# VH and VL mutations at an acidic, aromatic site on a divalent cation tolerance protein

The target is a bacterial divalent cation tolerance protein, and the site studied here poses a mixed chemical problem. Acidic side chains lie close to exposed aromatic rings, a helix offers small and greasy patches, and a loop presents backbone groups that can hydrogen-bond. A binder has to answer charge, ring surface and bare backbone at once.

The binder is an antibody Fv, made of a VH and a VL domain whose complementarity-determining (CDR) loops supply most of the contacts. Both the structures and the binding effects described here come from computation; none were measured. Residues are numbered sequentially along each chain.

Target sequence: MIQWVYMTAGSNEEAEKLAKNLVLEGLAACVNVFPGVRSFYVWEGRAEEGAEVVLVAKTTKEMFEKLKARVLELHSYDCPCILALDVSHGHGPFMEWIASQARS

Starting Fv, the first baseline: VH: EVKLLESGPGLVAPSESLSITCTISGFSLTLSKVSWIRQPPGKGLEWLGVITVDGKTSFNSLFKSRLSITRDNSKSQVFLEMDSLQTDDTAMYYCAKNGRGPAMKYWGQGTSVTVSS VL: EIVMTQSPKFMSTSIGDRVNITCKATQNVMKFVTWYQQKPGQSPQALIFLASKRFTGVPARFTGSGSGTDFTLTINNVKSEDLADYFCLQDYEAPYTFGSGTKLEIK

Predicted starting complex, target first:
Amino acid sequence: MIQWVYMTAGSNEEAEKLAKNLVLEGLAACVNVFPGVRSFYVWEGRAEEGAEVVLVAKTTKEMFEKLKARVLELHSYDCPCILALDVSHGHGPFMEWIASQARS
Amino acid sequence: EVKLLESGPGLVAPSESLSITCTISGFSLTLSKVSWIRQPPGKGLEWLGVITVDGKTSFNSLFKSRLSITRDNSKSQVFLEMDSLQTDDTAMYYCAKNGRGPAMKYWGQGTSVTVSS
Amino acid sequence: EIVMTQSPKFMSTSIGDRVNITCKATQNVMKFVTWYQQKPGQSPQALIFLASKRFTGVPARFTGSGSGTDFTLTINNVKSEDLADYFCLQDYEAPYTFGSGTKLEIK
């Protein structure tokens, strides 16, 4: 039911914008932002490396599609990284708090 | 290497519909967020709408009732349709794509549409 | 929707001069402003993103500044090839909106 959603952004500014909107709109209970990430990949036929910012949103499976749609609307990337992992175990009261905060 | 090319009718009569095709090459359309922008003669740029990689669309509210954006991933094409054209819809029409970076980085050369009797 | 008020509409300058073009947003857009150059007969080309960062290949004489609601594009040491229209864009929130543009002429 609880999902850990991994995302990346091209700048601290964009990560802050995403995090604030997702929390204030009730799409995630909280979002952690991790600056100083180095990324290596091939994109548009070119090998690239660069600095990115990682975001982790805590939300519910029921909210994931709404969260994804909102990120796609807000994000400057063509095809941003938005990957969900199911939380198999956790601290019960914290998981209940996530479910109470992530609502349509 | 990434290229966008608009193709449209050139001349359209008032009250008729406009259909413009944007063909993308050098990158997969299934991974592309494509926007439409227009520029009336001697005037500024107007953002019309976007289709995101999941196929959902969003439109500028001024044009929402008249616009449709669709795509055909197998042909690498995005289509802009606009109904009920009037002379003030005369403009250069562009498609543009974001990359893995800010804003609309890649633009087509544009296609001119004139709305006239 | 967020309105971008761009000024001046028209500017005539000399080679070697410094030019400032401003955009003001009706609400806080953080640093989400992109500047475009449109040379005669061409489609727009991106110059500056996130208010101050140059796209690859853009000469260092183009600089951007600002945050929140007030933004400036500065062209130092203007060259003849800088004859163009310039537009700001807020890309903070859809509908994305452009400034009305600035026509730069070289004397």

Each variant is compared with the baseline, meaning the best design so far.

## VH Tyr106→Thr

VH Tyr106 sits in CDR-H3, where it hydrogen-bonds to target Glu44 and packs against it. The mutation replaces this large aromatic residue with a small polar one.

The variant is expected to be a much stronger binder, and it becomes the baseline. Thr106 itself makes no steady target contact. Nearby, VH Asn98 now packs on target Ser76 and the VH Gly99 backbone gains a hydrogen bond to target Asp78, while VL Met30 loses its packing on target Glu13. These modest shifts do not fully explain so large a predicted gain.

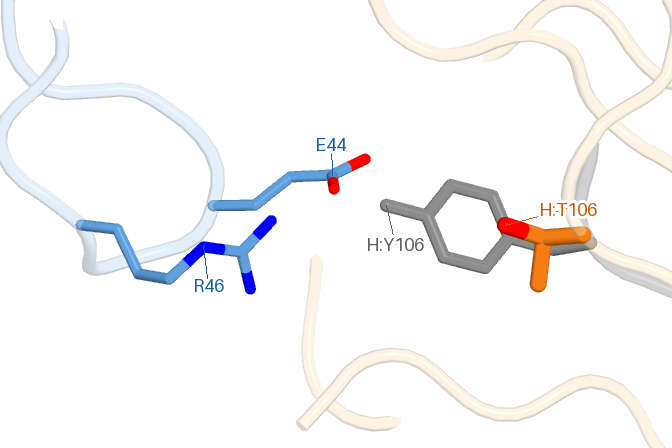
VH Tyr106→Thr near target Glu44 and Arg46, with the old side chain in gray, the new one in orange and the target's residues in blue. Dashes in these pictures mark polar contacts in a single prediction; some don't hold up in repeat predictions, and the text doesn't count them.

## VH Thr52→His

VH Thr52, in CDR-H2, packs its small side chain on target Leu72, a helix residue. Histidine is larger and carries a polar ring.

This mutation is predicted to be strongly deleterious, so the baseline stands. The model finds no dependable placement for the variant, which leaves no new contacts to read. Histidine's extra bulk may be hard to fit here, but that is only an inference.

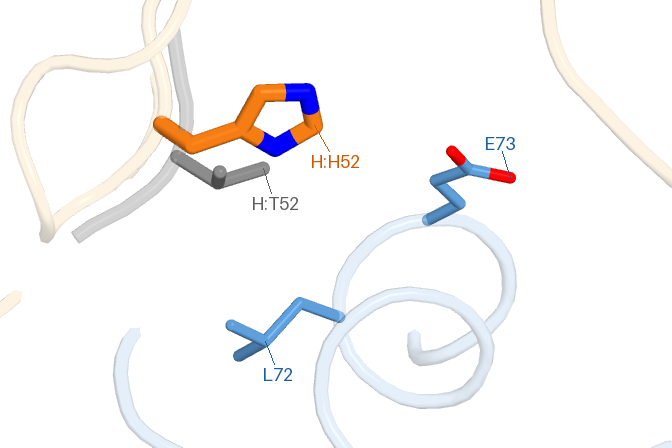
VH Thr52→His beside target Leu72 and Glu73.

## VH Arg100→Trp

VH Arg100, in CDR-H3, does two jobs. It packs on target Tyr41, Trp43 and Tyr77, and it forms a salt bridge with target Glu52. Tryptophan offers a broad ring but no positive charge.

The variant is expected to reduce affinity greatly and is not carried forward. No reliable pose emerges for Trp100. A likely reason is that an aromatic side chain, however well suited to other rings, cannot replace the salt bridge to Glu52.

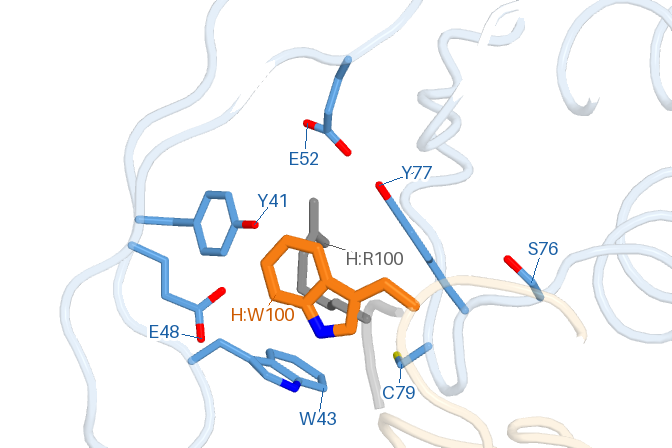
VH Arg100→Trp, laid onto the earlier design's pose, among target Tyr41, Trp43, Glu52 and Tyr77.

## VL Phe32→Met

VL Phe32, in CDR-L1, packs across target Glu13, Glu14 and Lys17 on one helix. Methionine is also hydrophobic, but it is flexible and has no ring.

The computed effect is highly unfavorable, and the baseline is unchanged. Met32 keeps only its packing on Lys17. VL Met30 and VL Lys31 pick up contacts with Glu13, evidently without making up the difference. The narrower reach of Met32 along the helix probably contributes.

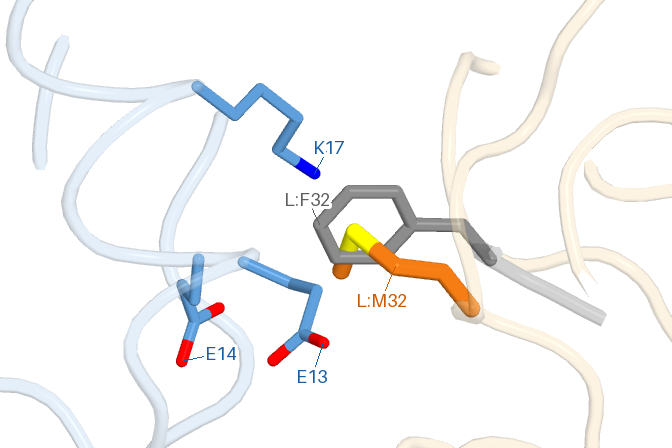
VL Phe32→Met facing target Glu13, Glu14 and Lys17.

## VH Gly101→Glu

VH Gly101 lies in CDR-H3 and only grazes target Ser76 and Tyr77. The mutation gives this bare position a long, negatively charged side chain.

It is expected to hurt binding badly, and the baseline stays in place. Glu101 makes only slight contact with Ser76. VH Asn98 shifts its packing from Ser76 to Asp78, VH Pro102 begins to pack on Ser76, and the backbone hydrogen bonds from VH Asn98 and VH Gly99 to Asp78 disappear. Adding negative charge to a loop that faces acidic residues is a plausible cause.

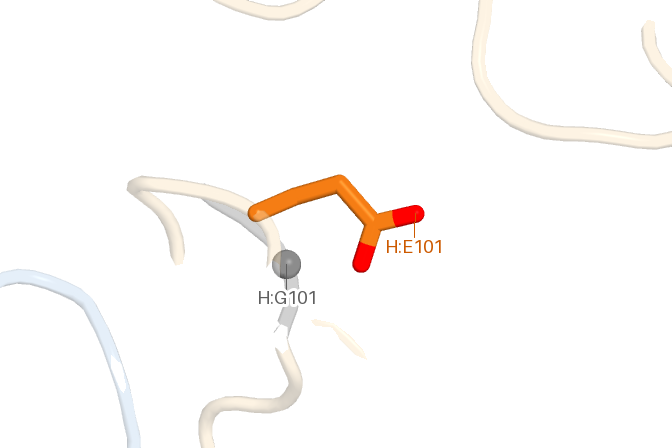
VH Gly101→Glu, with no target residue close enough to be drawn.

## VH Arg100→Ile

This mutation returns to VH Arg100, with its packing on target Tyr41, Trp43 and Tyr77 and its salt bridge to target Glu52. Isoleucine is compact, greasy and uncharged.

The variant is computed to be far less favorable than the baseline, which is kept. As with tryptophan, the model does not settle on a trustworthy pose. The two substitutes differ in shape but share the loss of positive charge, which supports the idea that Glu52 needs a cationic partner.

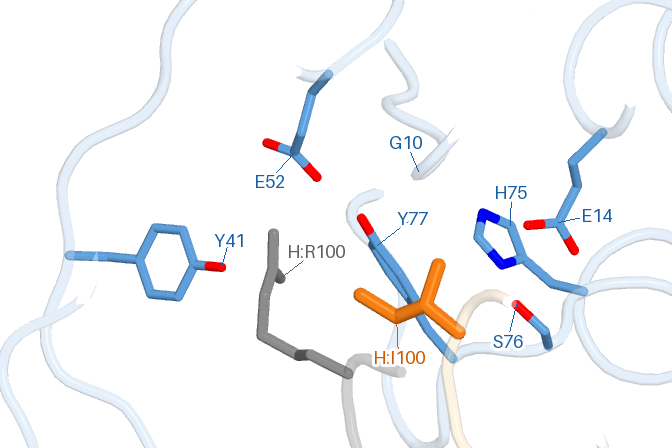
VH Arg100→Ile, laid onto the earlier design's pose, with target Tyr41, Glu52, Ser76 and Tyr77 among the residues drawn.

## VH Gly101→Asp with VL Phe32→Tyr

Two mutations come together here. VH Gly101 brushes target Ser76 and Tyr77, and aspartate would add a short acidic side chain. VL Phe32 packs on target Glu13, Glu14 and Lys17, and tyrosine would keep the ring while adding a hydroxyl.

The pair is predicted to be severely deleterious, so neither mutation is retained. Neither new residue has a confidently modelled position. Acidity at 101 may again be a problem, but the effects of the two mutations cannot be separated.

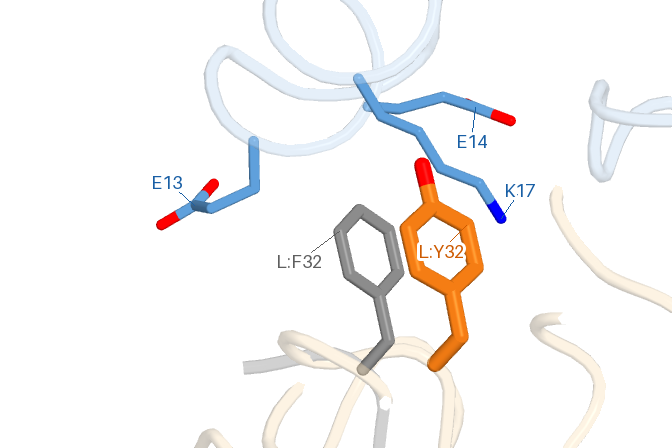
VL Phe32→Tyr, one of the two mutations, near target Glu13, Glu14 and Lys17.

## VH Leu31→Tyr

VH Leu31, in CDR-H1, packs on target Cys79. Tyrosine exchanges a branched aliphatic side chain for a larger aromatic one with a hydroxyl.

The mutation is predicted to be neutral, and the baseline keeps leucine. Tyr31 packs on Cys79 just as Leu31 does. Both side chains offer nonpolar surface, which may be all that this contact requires.

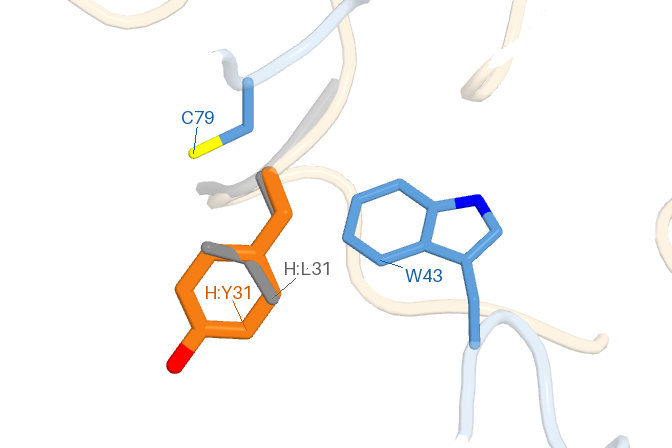
VH Leu31→Tyr near target Trp43 and Cys79.

## VH Lys56→Arg with VL Ala94→Leu

VH Lys56, in CDR-H2, comes only marginally near target Ala69. VL Ala94, in CDR-L3, has no steady contact with the target. Arginine keeps the positive charge at 56, while leucine extends the hydrophobic side chain at 94.

Together they are expected to enhance affinity clearly, and both enter the baseline. Arg56 now packs on Ala69, Leu94 packs on target Glu73, and VH Val53 adds packing on target Cys79. Longer side chains reaching the helix are a reasonable explanation, though the share owed to each mutation is unknown.

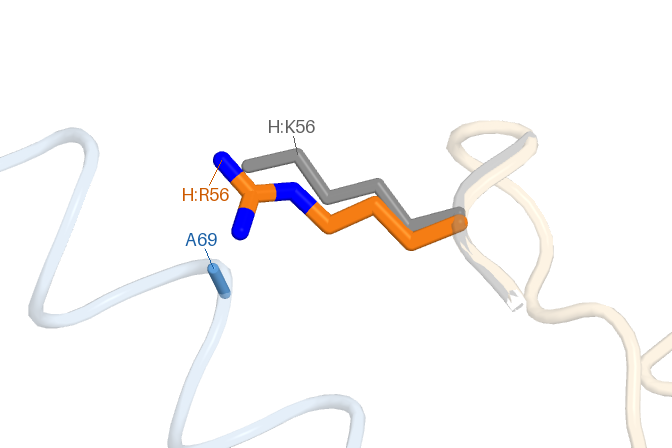
VH Lys56→Arg, one of the two mutations, beside target Ala69.

## VH Phe27→Tyr with VH Gly99→Asp

VH Phe27, in CDR-H1, packs on target Trp43 and Glu44. VH Gly99, in CDR-H3, hydrogen-bonds through its backbone to target Asp78. The first mutation adds a hydroxyl to a ring, and the second adds an acid.

The double variant is expected to be a much weaker binder and is set aside. Tyr27 retains both of its predecessor's contacts. Asp99 keeps a backbone hydrogen bond with Asp78 but places its negative charge near Glu44. VH Lys33 loses its hydrogen bonds to Ser76 and Asp78, and VH Asn98 loses its own to Asp78. Repulsion between like charges is a probable factor, although the pairing prevents a firm assignment.

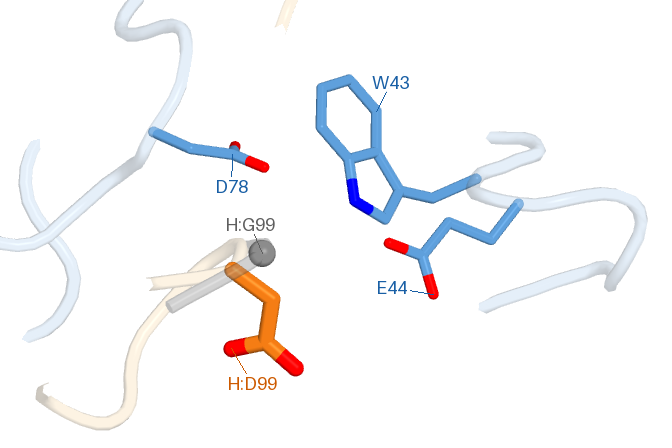
VH Gly99→Asp, one of the two mutations, near target Trp43, Glu44 and Asp78.

## VH Asn98→Leu with VH Pro102→Val

Both residues belong to CDR-H3. The VH Asn98 side chain hydrogen-bonds to the backbone of target Ser76 and packs on that residue, while its backbone hydrogen-bonds to target Asp78. VH Pro102 makes only slight contact with Ser76. The replacements are both aliphatic.

The combination is computed to be very unfavorable, leaving the baseline as it was. Neither residue is placed with confidence. Leucine cannot form the side-chain hydrogen bond that asparagine makes, which may matter here, but the contribution of Val102 remains open.

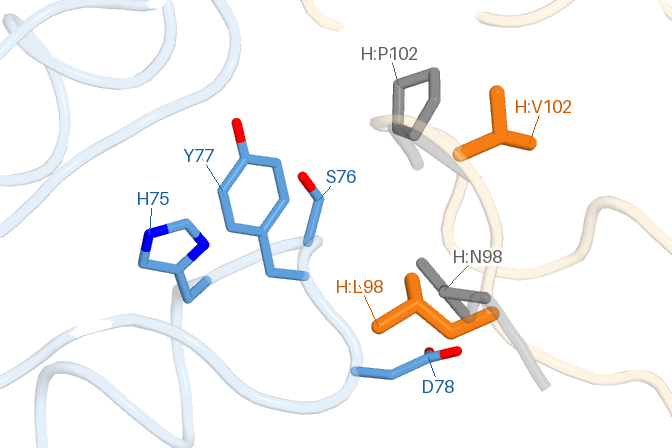
VH Asn98→Leu and VH Pro102→Val facing target His75, Ser76, Tyr77 and Asp78.

## VH Asp54→Gly

VH Asp54, in CDR-H2, packs on target Leu72. Glycine removes its side chain altogether.

The mutation is predicted to be sharply deleterious, and Asp54 stays in the baseline. Gly54 has no steady target contact. VH Val53 also loses its packing on Leu72, and VH Lys33 its hydrogen bond to the Ser76 backbone. On the VL side, Glu93 gains a salt bridge with target Arg70 and Leu94 a backbone hydrogen bond with Glu73. The lost packing around Leu72 probably outweighs these gains.

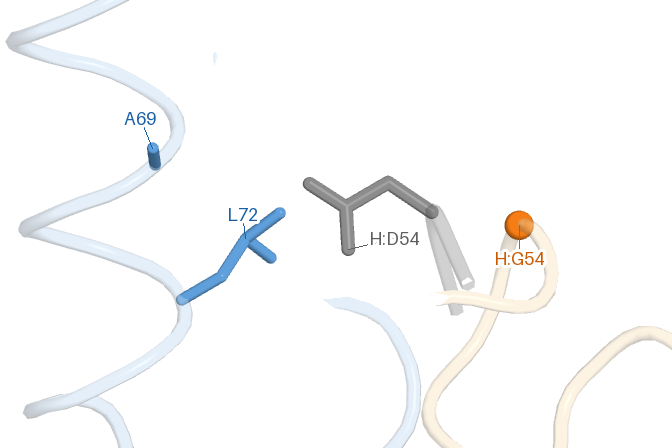
VH Asp54→Gly near target Ala69 and Leu72.

## VH Thr52→Asn with VH Val53→Ile

These neighbors in CDR-H2 both pack on target Leu72, and VH Val53 also touches target Cys79. Asparagine brings an amide, and isoleucine a slightly longer aliphatic chain.

The pair is expected to reduce affinity severely and is not adopted. Yet the modelled contacts look largely intact: Asn52 packs on Leu72 and hydrogen-bonds to its backbone, Ile53 repeats valine's packing, and VH Arg100 gains a hydrogen bond to Tyr41. The one listed loss is the VH Lys33 hydrogen bond to the Ser76 backbone. These contacts do not account for the size of the predicted penalty.

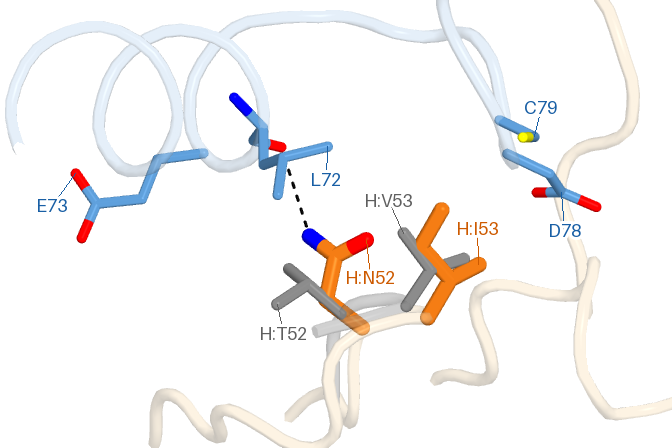
VH Thr52→Asn and VH Val53→Ile near target Leu72, Glu73, Asp78 and Cys79.

## VH Gly99→Asp with VL Phe32→Glu

VH Gly99 supplies backbone hydrogen bonds to target Asp78, and VL Phe32 packs on target Glu13, Glu14 and Lys17. Here both positions receive an acidic side chain.

The variant is predicted to be profoundly deleterious, and the baseline holds. Neither acid has a dependable modelled position. Both would bring negative charge toward acidic parts of the target, a likely difficulty, but their separate effects remain unresolved.

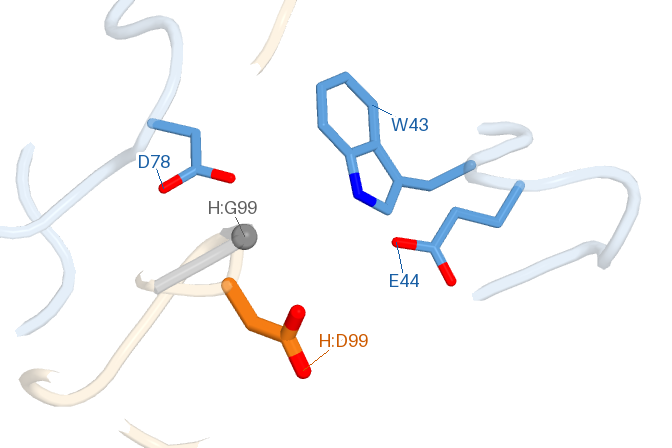
VH Gly99→Asp, one of the two mutations, near target Trp43, Glu44 and Asp78.

## VH Ser32→Asn

VH Ser32, in CDR-H1, sits at the margin of target Asp78 with only slight contact. Asparagine is also polar and uncharged, but larger.

The mutation is expected to hurt binding substantially, so serine remains. No confident arrangement of the variant is available, and the weak original contact does not explain the result.

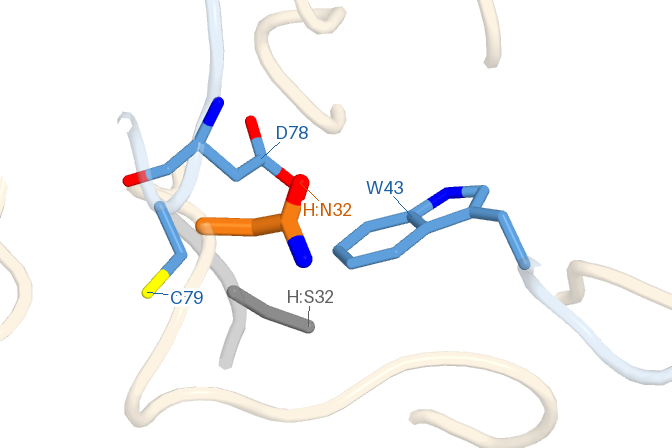
VH Ser32→Asn, laid onto the earlier design's pose, near target Trp43, Asp78 and Cys79.

## Final design

The best design overall carries VH Tyr106→Thr, VH Lys56→Arg and VL Ala94→Leu. It is predicted to bind far more strongly than the starting Fv.

Final Fv: VH: EVKLLESGPGLVAPSESLSITCTISGFSLTLSKVSWIRQPPGKGLEWLGVITVDGRTSFNSLFKSRLSITRDNSKSQVFLEMDSLQTDDTAMYYCAKNGRGPAMKTWGQGTSVTVSS VL: EIVMTQSPKFMSTSIGDRVNITCKATQNVMKFVTWYQQKPGQSPQALIFLASKRFTGVPARFTGSGSGTDFTLTINNVKSEDLADYFCLQDYELPYTFGSGTKLEIK

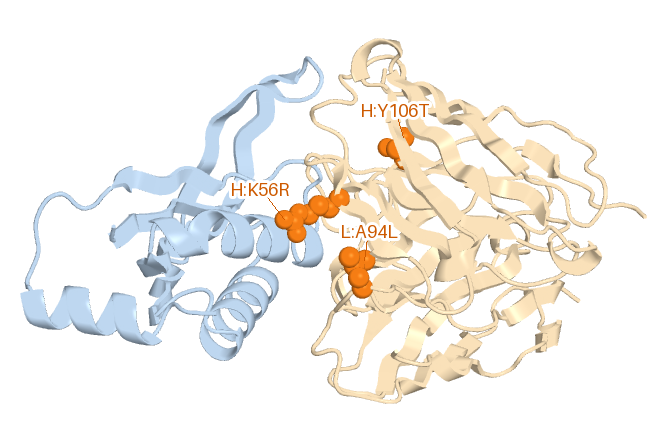
The whole final complex, with the target in pale blue, the binder in pale orange and the side chains that differ from the start as orange spheres.

## What this target wants from a binder

The predictions favor a positively charged, extended side chain at VH 100, able to lie against Tyr41, Trp43 and Tyr77 while pairing with Glu52. Neither an aromatic nor an aliphatic replacement suffices. VH Lys97, which forms salt bridges with Glu44 and Asp78, fits the same pattern but is untested.

Along the Ser76–Asp78 loop, the favored CDR-H3 has glycine at 99 and 101 and asparagine at 98. Acids at the glycines are best avoided: Glu101 fares badly alone, while the evidence against Asp99 and Asp101 comes only from paired mutations. The case for Asn98 is likewise drawn from a pair.

Facing Leu72, VH Asp54 is worth keeping, as is the small Thr52; histidine fails there alone, and asparagine only in company. VH 31 needs nonpolar surface against Cys79 and accepts leucine or tyrosine. VH Ser32 is best left alone, for reasons the contacts do not show.

On the VL side, phenylalanine at 32 suits the Glu13–Lys17 helix. Methionine is unfavorable by itself, while tyrosine and glutamate were seen only alongside other changes. Longer side chains at VH 56 and VL 94 are favored as a pair. At VH 106, threonine is preferred to tyrosine despite making fewer contacts, a reminder that contact lists alone do not determine predicted affinity.